A minibinder against an actinomycete acyl-CoA thioesterase

The target is an acyl-CoA thioesterase from Actinomycetota: MDAPEAPRFTTQVRVRYADTDAAGVAYYANYLVFFEVARVELLRALGCPITEVEARGFHLPVIEAHVRYRRPARLDDLLDVTLVKGRVGPASFDFDYEVTRDAELVTTGWTRLACVDAGSGRAVALPDWLLELFERIPASAGAAR

The starting binder has 75 residues: MSKKMVKAEVFDENGKLVEVKVIPKEDLMSFVKSKDGMVVAILLDENGEEDLDELEVYVFPRKLAKELGIDFEDN

Predicted structure:
Amino acid sequence: MDAPEAPRFTTQVRVRYADTDAAGVAYYANYLVFFEVARVELLRALGCPITEVEARGFHLPVIEAHVRYRRPARLDDLLDVTLVKGRVGPASFDFDYEVTRDAELVTTGWTRLACVDAGSGRAVALPDWLLELFERIPASAGAAR
Amino acid sequence: MSKKMVKAEVFDENGKLVEVKVIPKEDLMSFVKSKDGMVVAILLDENGEEDLDELEVYVFPRKLAKELGIDFEDN
Repeated sequence: MDAPEAPRFTTQVRVRYADTDAAGVAYYANYLVFFEVARVELLRALGCPITEVEARGFHLPVIEAHVRYRRPARLDDLLDVTLVKGRVGPASFDFDYEVTRDAELVTTGWTRLACVDAGSGRAVALPDWLLELFERIPASAGAAR
Repeated sequence: MSKKMVKAEVFDENGKLVEVKVIPKEDLMSFVKSKDGMVVAILLDENGEEDLDELEVYVFPRKLAKELGIDFEDN
């Protein structure tokens, strides 16, 4: 009877002129920006926008990222950026991403973020409220990578 | 046996290209882990031509991770 965890979170991103390079292809670092949009919107949807994280005294910088390109994206493409929770460590955590256009795979990747105390500037254990928030995020099937 | 090669471009924290190297793909992660910044890896085909649809981008701020006390696993 119990319903599964909430559906995977998806947000949409339109490829803008500023996102493309001189060759007419989305500049590769901009997928990291597309990933950022997705995780910021996820936090907002969970009731804890990034400004609330900061108000609680934490920063969540990316400390490692990987992007694998499968198909190019071009100006004015509408991309679905879907993310799930990856590994959750004591002071860091991962999100895994799929970027699709009309359900066709464009890009996959992952980011690892540190939990940093804004006052000290040092990595700290994820606070309990953040861990509780993360329990609401669907996990990837197995350790995606 | 064909050995896959990648062109690795290294960018510093200001986004300036500071190194370009062609390496075997199996050496890529060791190479990435030795750098601090962004590494863009472009797969090369059998003729040494770039396959721009086969890009991998790594951001590995080793100095920051070390200052934060966070170790990364090899893989």

The site runs along the target's strand from Ile63 to Tyr69. Helical Tyr28 and Ala29 lie to one side, and Ala91, Ser92, Ala114, Val116, Arg122 and Ala123 also contribute. All structures and binding outcomes here are computed predictions, with no experiment behind them. The starting binder has no reliable pose and serves as the first running best.

1. P61A with E73F is predicted to leave binding about the same. Both edits are in binder loops, one relaxing the backbone and the other trading a charge for a ring. The binder still has no clear placement.

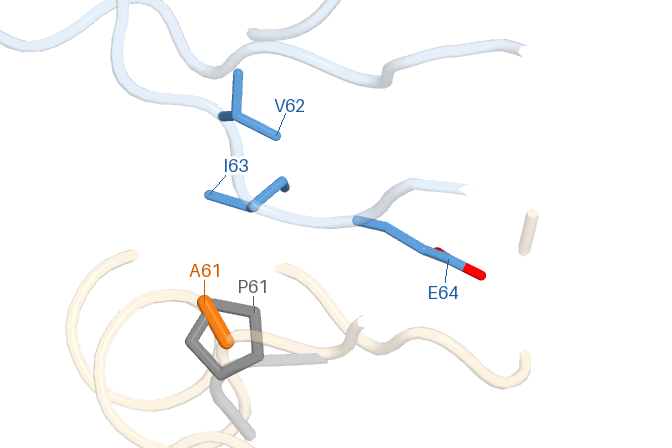
P61A near target Val62, Ile63 and Glu64, with the old side chain gray, the new one orange and target residues blue. These views use one predicted model apiece and draw its polar contacts as dashes; the text counts only contacts that most of the models share.

2. For E54V with V59T, the predicted effect is negative. A loop loses an acid and the binder's fourth strand gains a hydroxyl, but without a dependable pose no contact explains the loss.

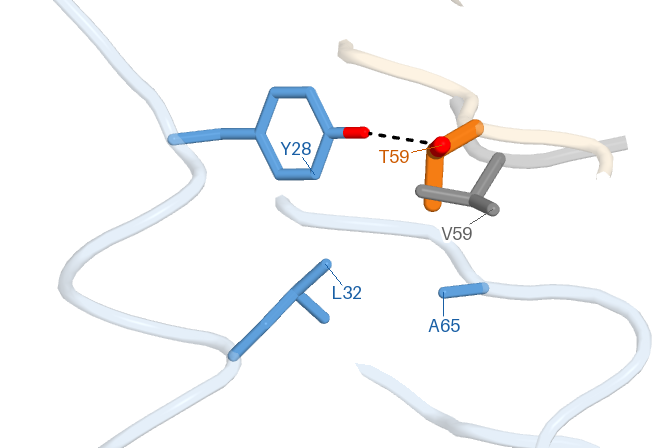
V59T with target Tyr28, Leu32 and Ala65.

3. F60R makes no appreciable difference to predicted binding. A positive charge replaces a ring on the fourth strand, and the pose stays uncertain.

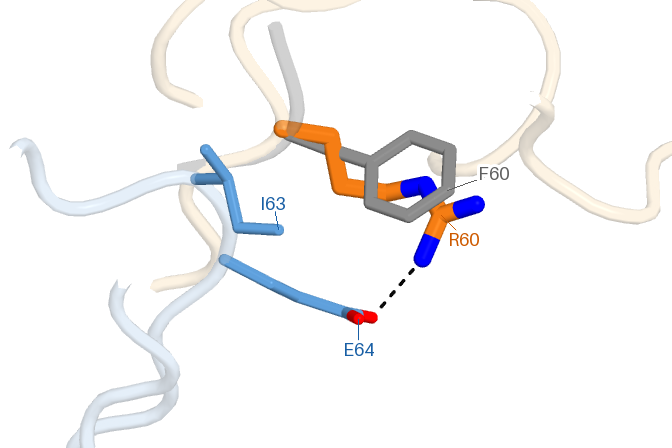
F60R with target Ile63 and Glu64.

4. D53H with L68F is predicted to bind much as before. Neither removing a loop acid nor enlarging a hydrophobic residue in the binder's second helix settles the complex.

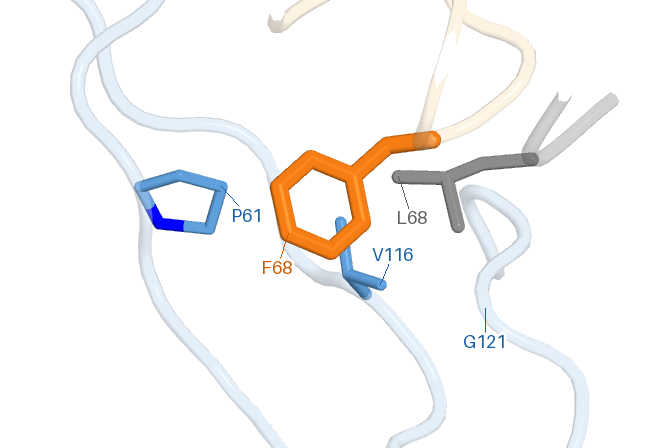
L68F with target Pro61, Val116 and Gly121, the old binder superposed on the new pose.

5. The predicted effect of L55I with F72L is neutral. Both positions, on the fourth strand and in the C-terminal loop, stay hydrophobic, and no interface can yet be trusted.

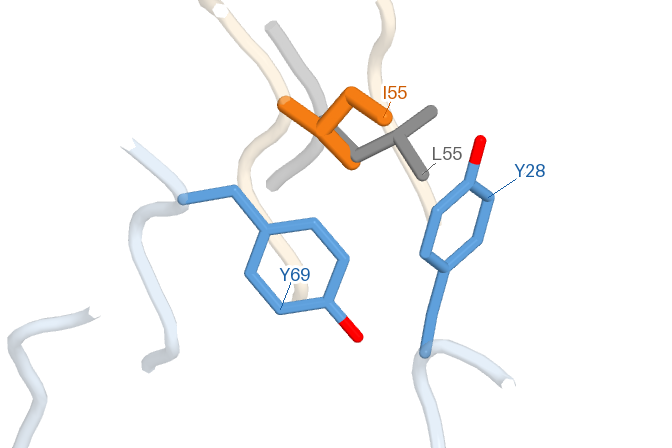
L55I with target Tyr28 and Tyr69.

6. Y58R leaves predicted binding essentially unchanged. This swap of ring for charge on the fourth strand also fails to place the binder.

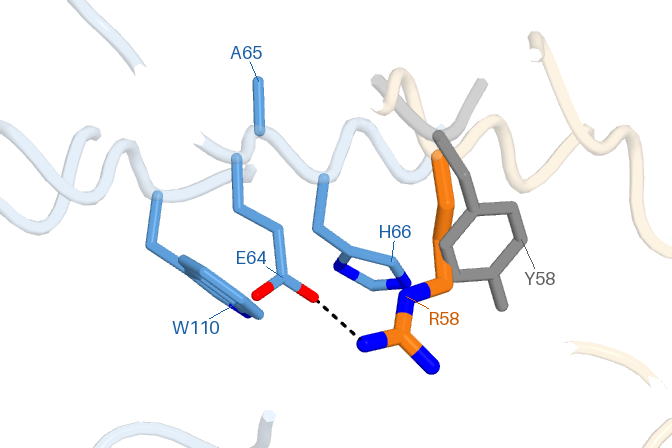
Y58R with target Glu64, Ala65, His66 and Trp110.

7. L55F with E56S is predicted neither to improve nor to impair binding. The fourth strand gains a ring and loses an acid, without a defined pose emerging. The starting sequence remains the running best.

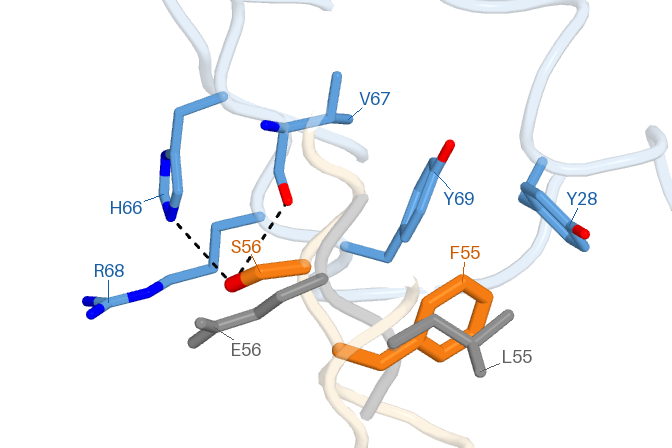
L55F and E56S with target Tyr28, His66, Val67, Arg68 and Tyr69.

8. With F11L and F60M, predicted binding holds about level. Aliphatic side chains replace rings on the first and fourth strands, and there are still no reliable contacts to interpret.

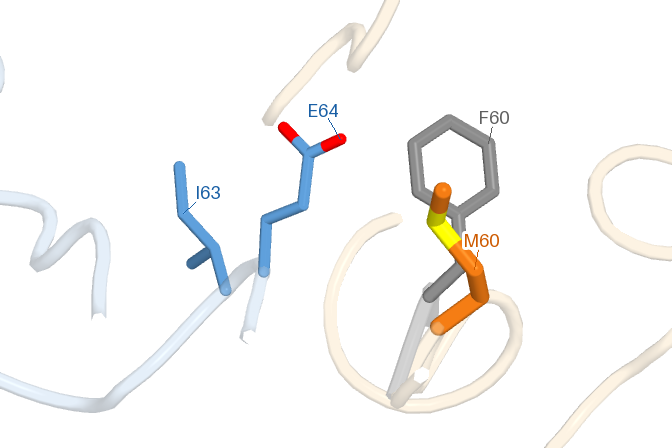
F60M with target Ile63 and Glu64.

9. E56D is predicted to improve binding and becomes the running best. The binder now takes a well-defined pose, with its fourth strand alongside the target's strand. Binder Asp56 lies against target His66 and Arg68, hydrogen-bonding to the first and forming a salt bridge with the second. Glutamate carries the same charge, so the advantage is probably reach: a side chain one methylene shorter may hold the carboxylate where both partners can use it.

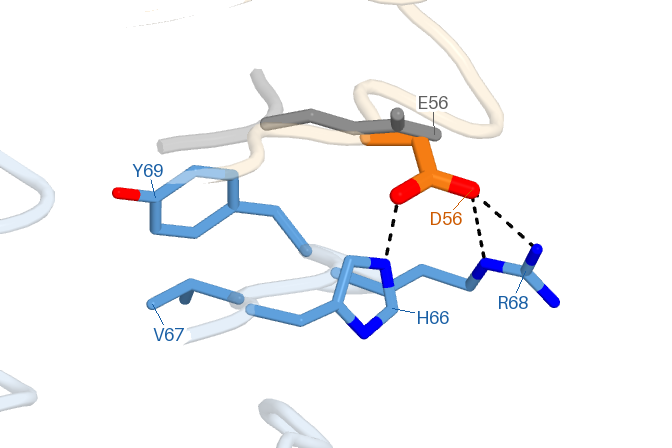
E56D with target His66, Val67, Arg68 and Tyr69.

10. F72A is predicted to impair binding and is dropped. Binder Phe72 rested against target Glu64, and with alanine the whole pose becomes uncertain again. The ring apparently helps to anchor the C-terminal loop, which a methyl group is too small to do.

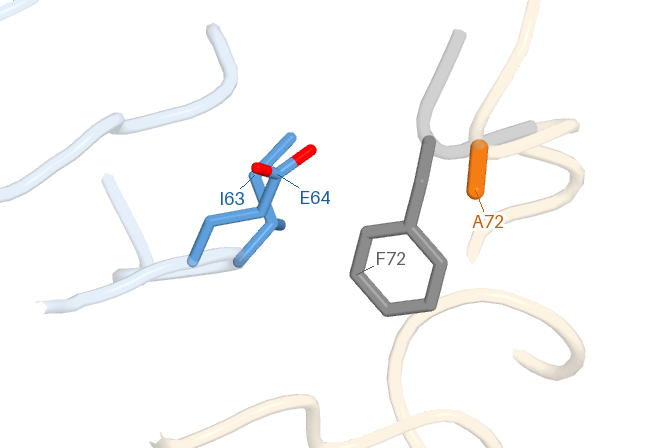
F72A with target Ile63 and Glu64.

11. The variant with L55I and F60R is predicted to bind more tightly, and both edits are kept. Binder Ile55 preserves leucine's packing and backbone hydrogen bond with target Tyr69, and also reaches target Tyr28. Binder Arg60 lies along target Glu64 as phenylalanine did, but adds a salt bridge. Elsewhere, binder Glu54 meets target Arg68 and binder Leu68 forms a backbone hydrogen bond with target Ala123, while binder Val59 leaves target Tyr28. The credit cannot be divided between the edits. Both appeared in neutral variants earlier, which suggests that they need an established pose, or each other, to help.

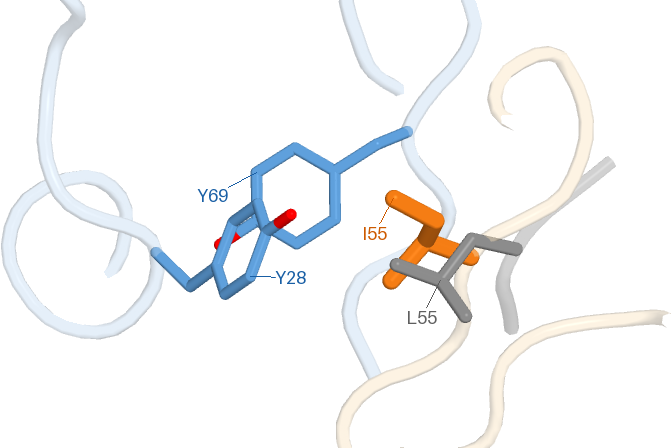
L55I with target Tyr28 and Tyr69.

12. I70F is predicted to boost binding greatly and joins the running best. In the loop after the binder's second helix, Ile70 touched target Ile63 and Ala123. Phenylalanine keeps these contacts and extends to target Ser92 and Ala114. The helix engages too: binder Leu64 and Ala65 meet target Ile63, and binder Glu67 makes a hydrogen bond involving the backbone with target Arg122. The ring probably fills space left by the target's small side chains and seats the helix as it does so.

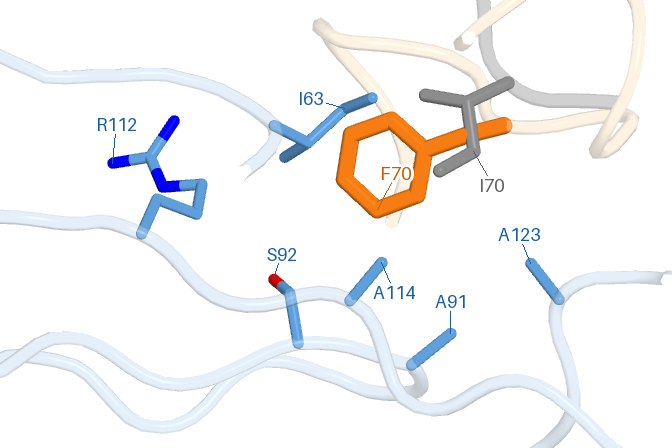
I70F with target Ile63, Ala91, Ser92, Arg112, Ala114 and Ala123.

13. For P61Y the predicted effect is positive, and the edit is carried forward. Just past the fourth strand, binder Pro61 only packed against target Ile63, whereas tyrosine also forms a backbone hydrogen bond with it. Proline has no amide hydrogen, so replacing it plausibly lets the strand pairing run further. Alanine would offer the same amide, but it was tried with another edit and before there was a pose to extend.

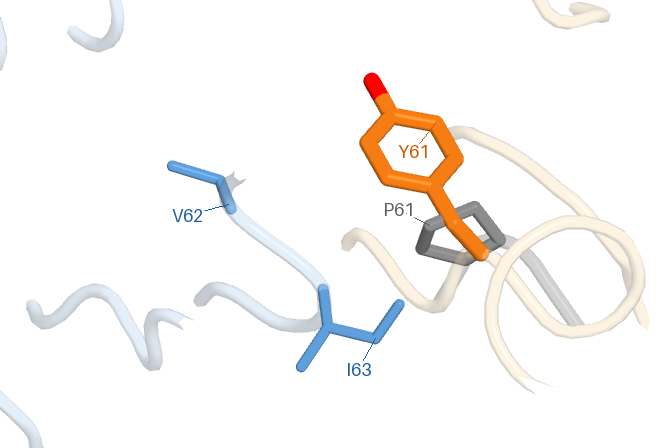
P61Y with target Val62 and Ile63.

14. M38A has no clear predicted effect on binding and is not kept. On the binder's third strand, Met38 touched target Ala29, and alanine touches target Tyr28 instead. Binder Tyr61 picks up target Val62, while binder Ile55 loses target Tyr28. The long side chain seems dispensable here.

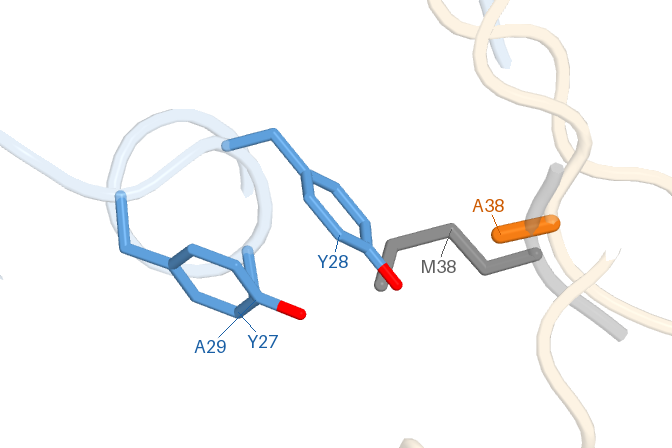
M38A with target Tyr27, Tyr28 and Ala29.

15. D56F is predicted to diminish binding sharply, so aspartate stays. The ring still lies against target Arg68, but the salt bridge and all contact with target His66 are gone. Binder Val59 also loses its packing against target Ala65. Binder Glu54 forms its own salt bridge with target Arg68, which evidently does not compensate. This part of the site appears to need a precisely placed carboxylate more than extra bulk.

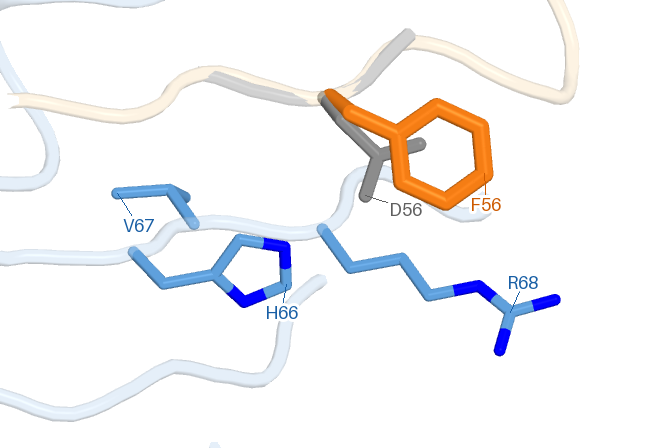
D56F with target His66, Val67 and Arg68.

16. With Y61N and F70I, the binder is predicted to bind more weakly, and neither edit is retained. Binder Asn61 keeps the packing and backbone hydrogen bond with target Ile63, so that bond does not require tyrosine. Binder Ile70 still touches target Ile63, Ala114 and Ala123 but loses Ser92. Binder Ala65 leaves target Ile63, and the hydrogen bonds from binder Glu67 to target Arg122 and from binder Asn75 to target Ala91 disappear. Given variant 12, losing the ring at 70 is the likelier cause, although Asn61 may contribute.

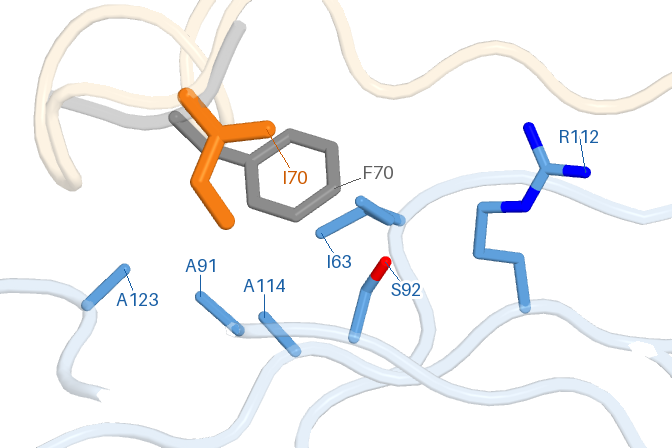
F70I with target Ile63, Ala91, Ser92, Arg112, Ala114 and Ala123.

17. R60H with E67S is predicted to impair binding and is set aside. Binder His60 still lies against target Glu64, but a hydrogen bond replaces the salt bridge, as expected of a mostly neutral side chain. In the second helix, binder Ser67 has no lasting target contact, where glutamate bonded to target Arg122. Binder Asp56 also loses packing on target His66, binder Ala65 leaves target Ile63, and binder Asn75 loses its backbone bond to target Ala91. Either edit could be responsible.

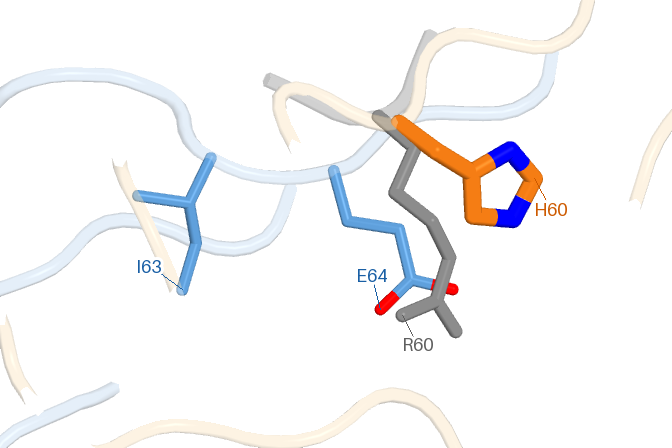
R60H with target Ile63 and Glu64.

18. The predicted effect of V57I with F72K is strongly negative, and the running best stands. On the fourth strand, binder Ile57 keeps valine's backbone hydrogen bond with target Val67 and its contact with target Tyr28, but packs against target Val67 in place of Tyr69. Binder Phe72 covered target Ile63 and Glu64, whereas lysine makes no steady contact despite that nearby acid. Binder Phe70 gains target Ala91, but binder Ala65, Glu67 and Asn75 lose the same contacts as in variant 16. Variant 10 points toward the missing Phe72 ring, though the larger Ile57 may share the blame.

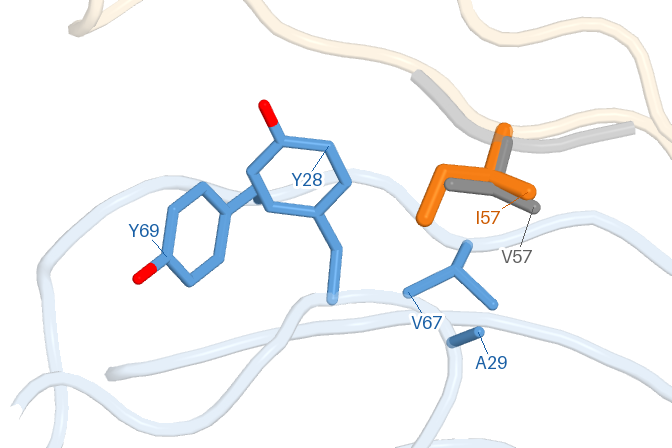
V57I with target Tyr28, Ala29, Val67 and Tyr69.

The best design is variant 13, which carries L55I, E56D, F60R, P61Y and I70F. It has a confidently modelled interface and is predicted to bind far more tightly than the start.

Its sequence is: MSKKMVKAEVFDENGKLVEVKVIPKEDLMSFVKSKDGMVVAILLDENGEEDLDEIDVYVRYRKLAKELGFDFEDN

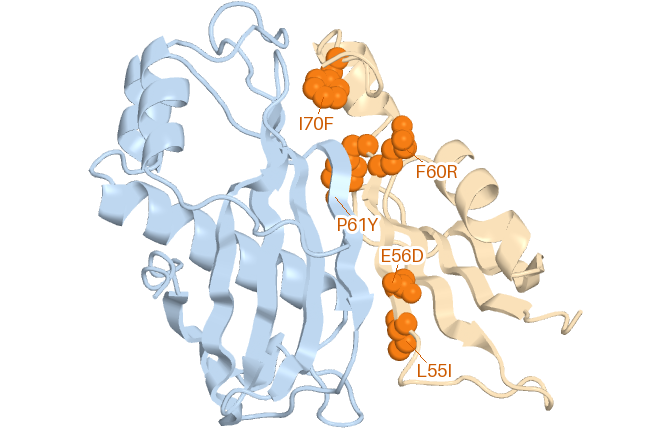
The final complex, with the target pale blue, the binder pale orange and the side chains changed from the start as orange spheres.

The predictions favor a binder that pairs with the target's strand, with backbone hydrogen bonds from binder Ile55, Val57, Val59 and Tyr61 to target Tyr69, Val67, Ala65 and Ile63, respectively. On one face, compact hydrophobic side chains at binder 55 and 57 pack against target Tyr28 and Tyr69. On the other, they favor complementary charges: a short acid at binder 56 for target His66 and Arg68, and probably arginine at binder 60 for target Glu64.

Beyond the strand, the predictions favor phenylalanine at binder 70, among target Ile63, Ser92, Ala114 and Ala123, and at binder 72, over target Ile63 and Glu64. The second helix and binder Asn75 complete this patch, while binder 38 tolerates a small residue. The things to avoid are a ring or a longer acid at 56, proline at 61, a return to isoleucine at 70, and a small or, less certainly, charged side chain at 72.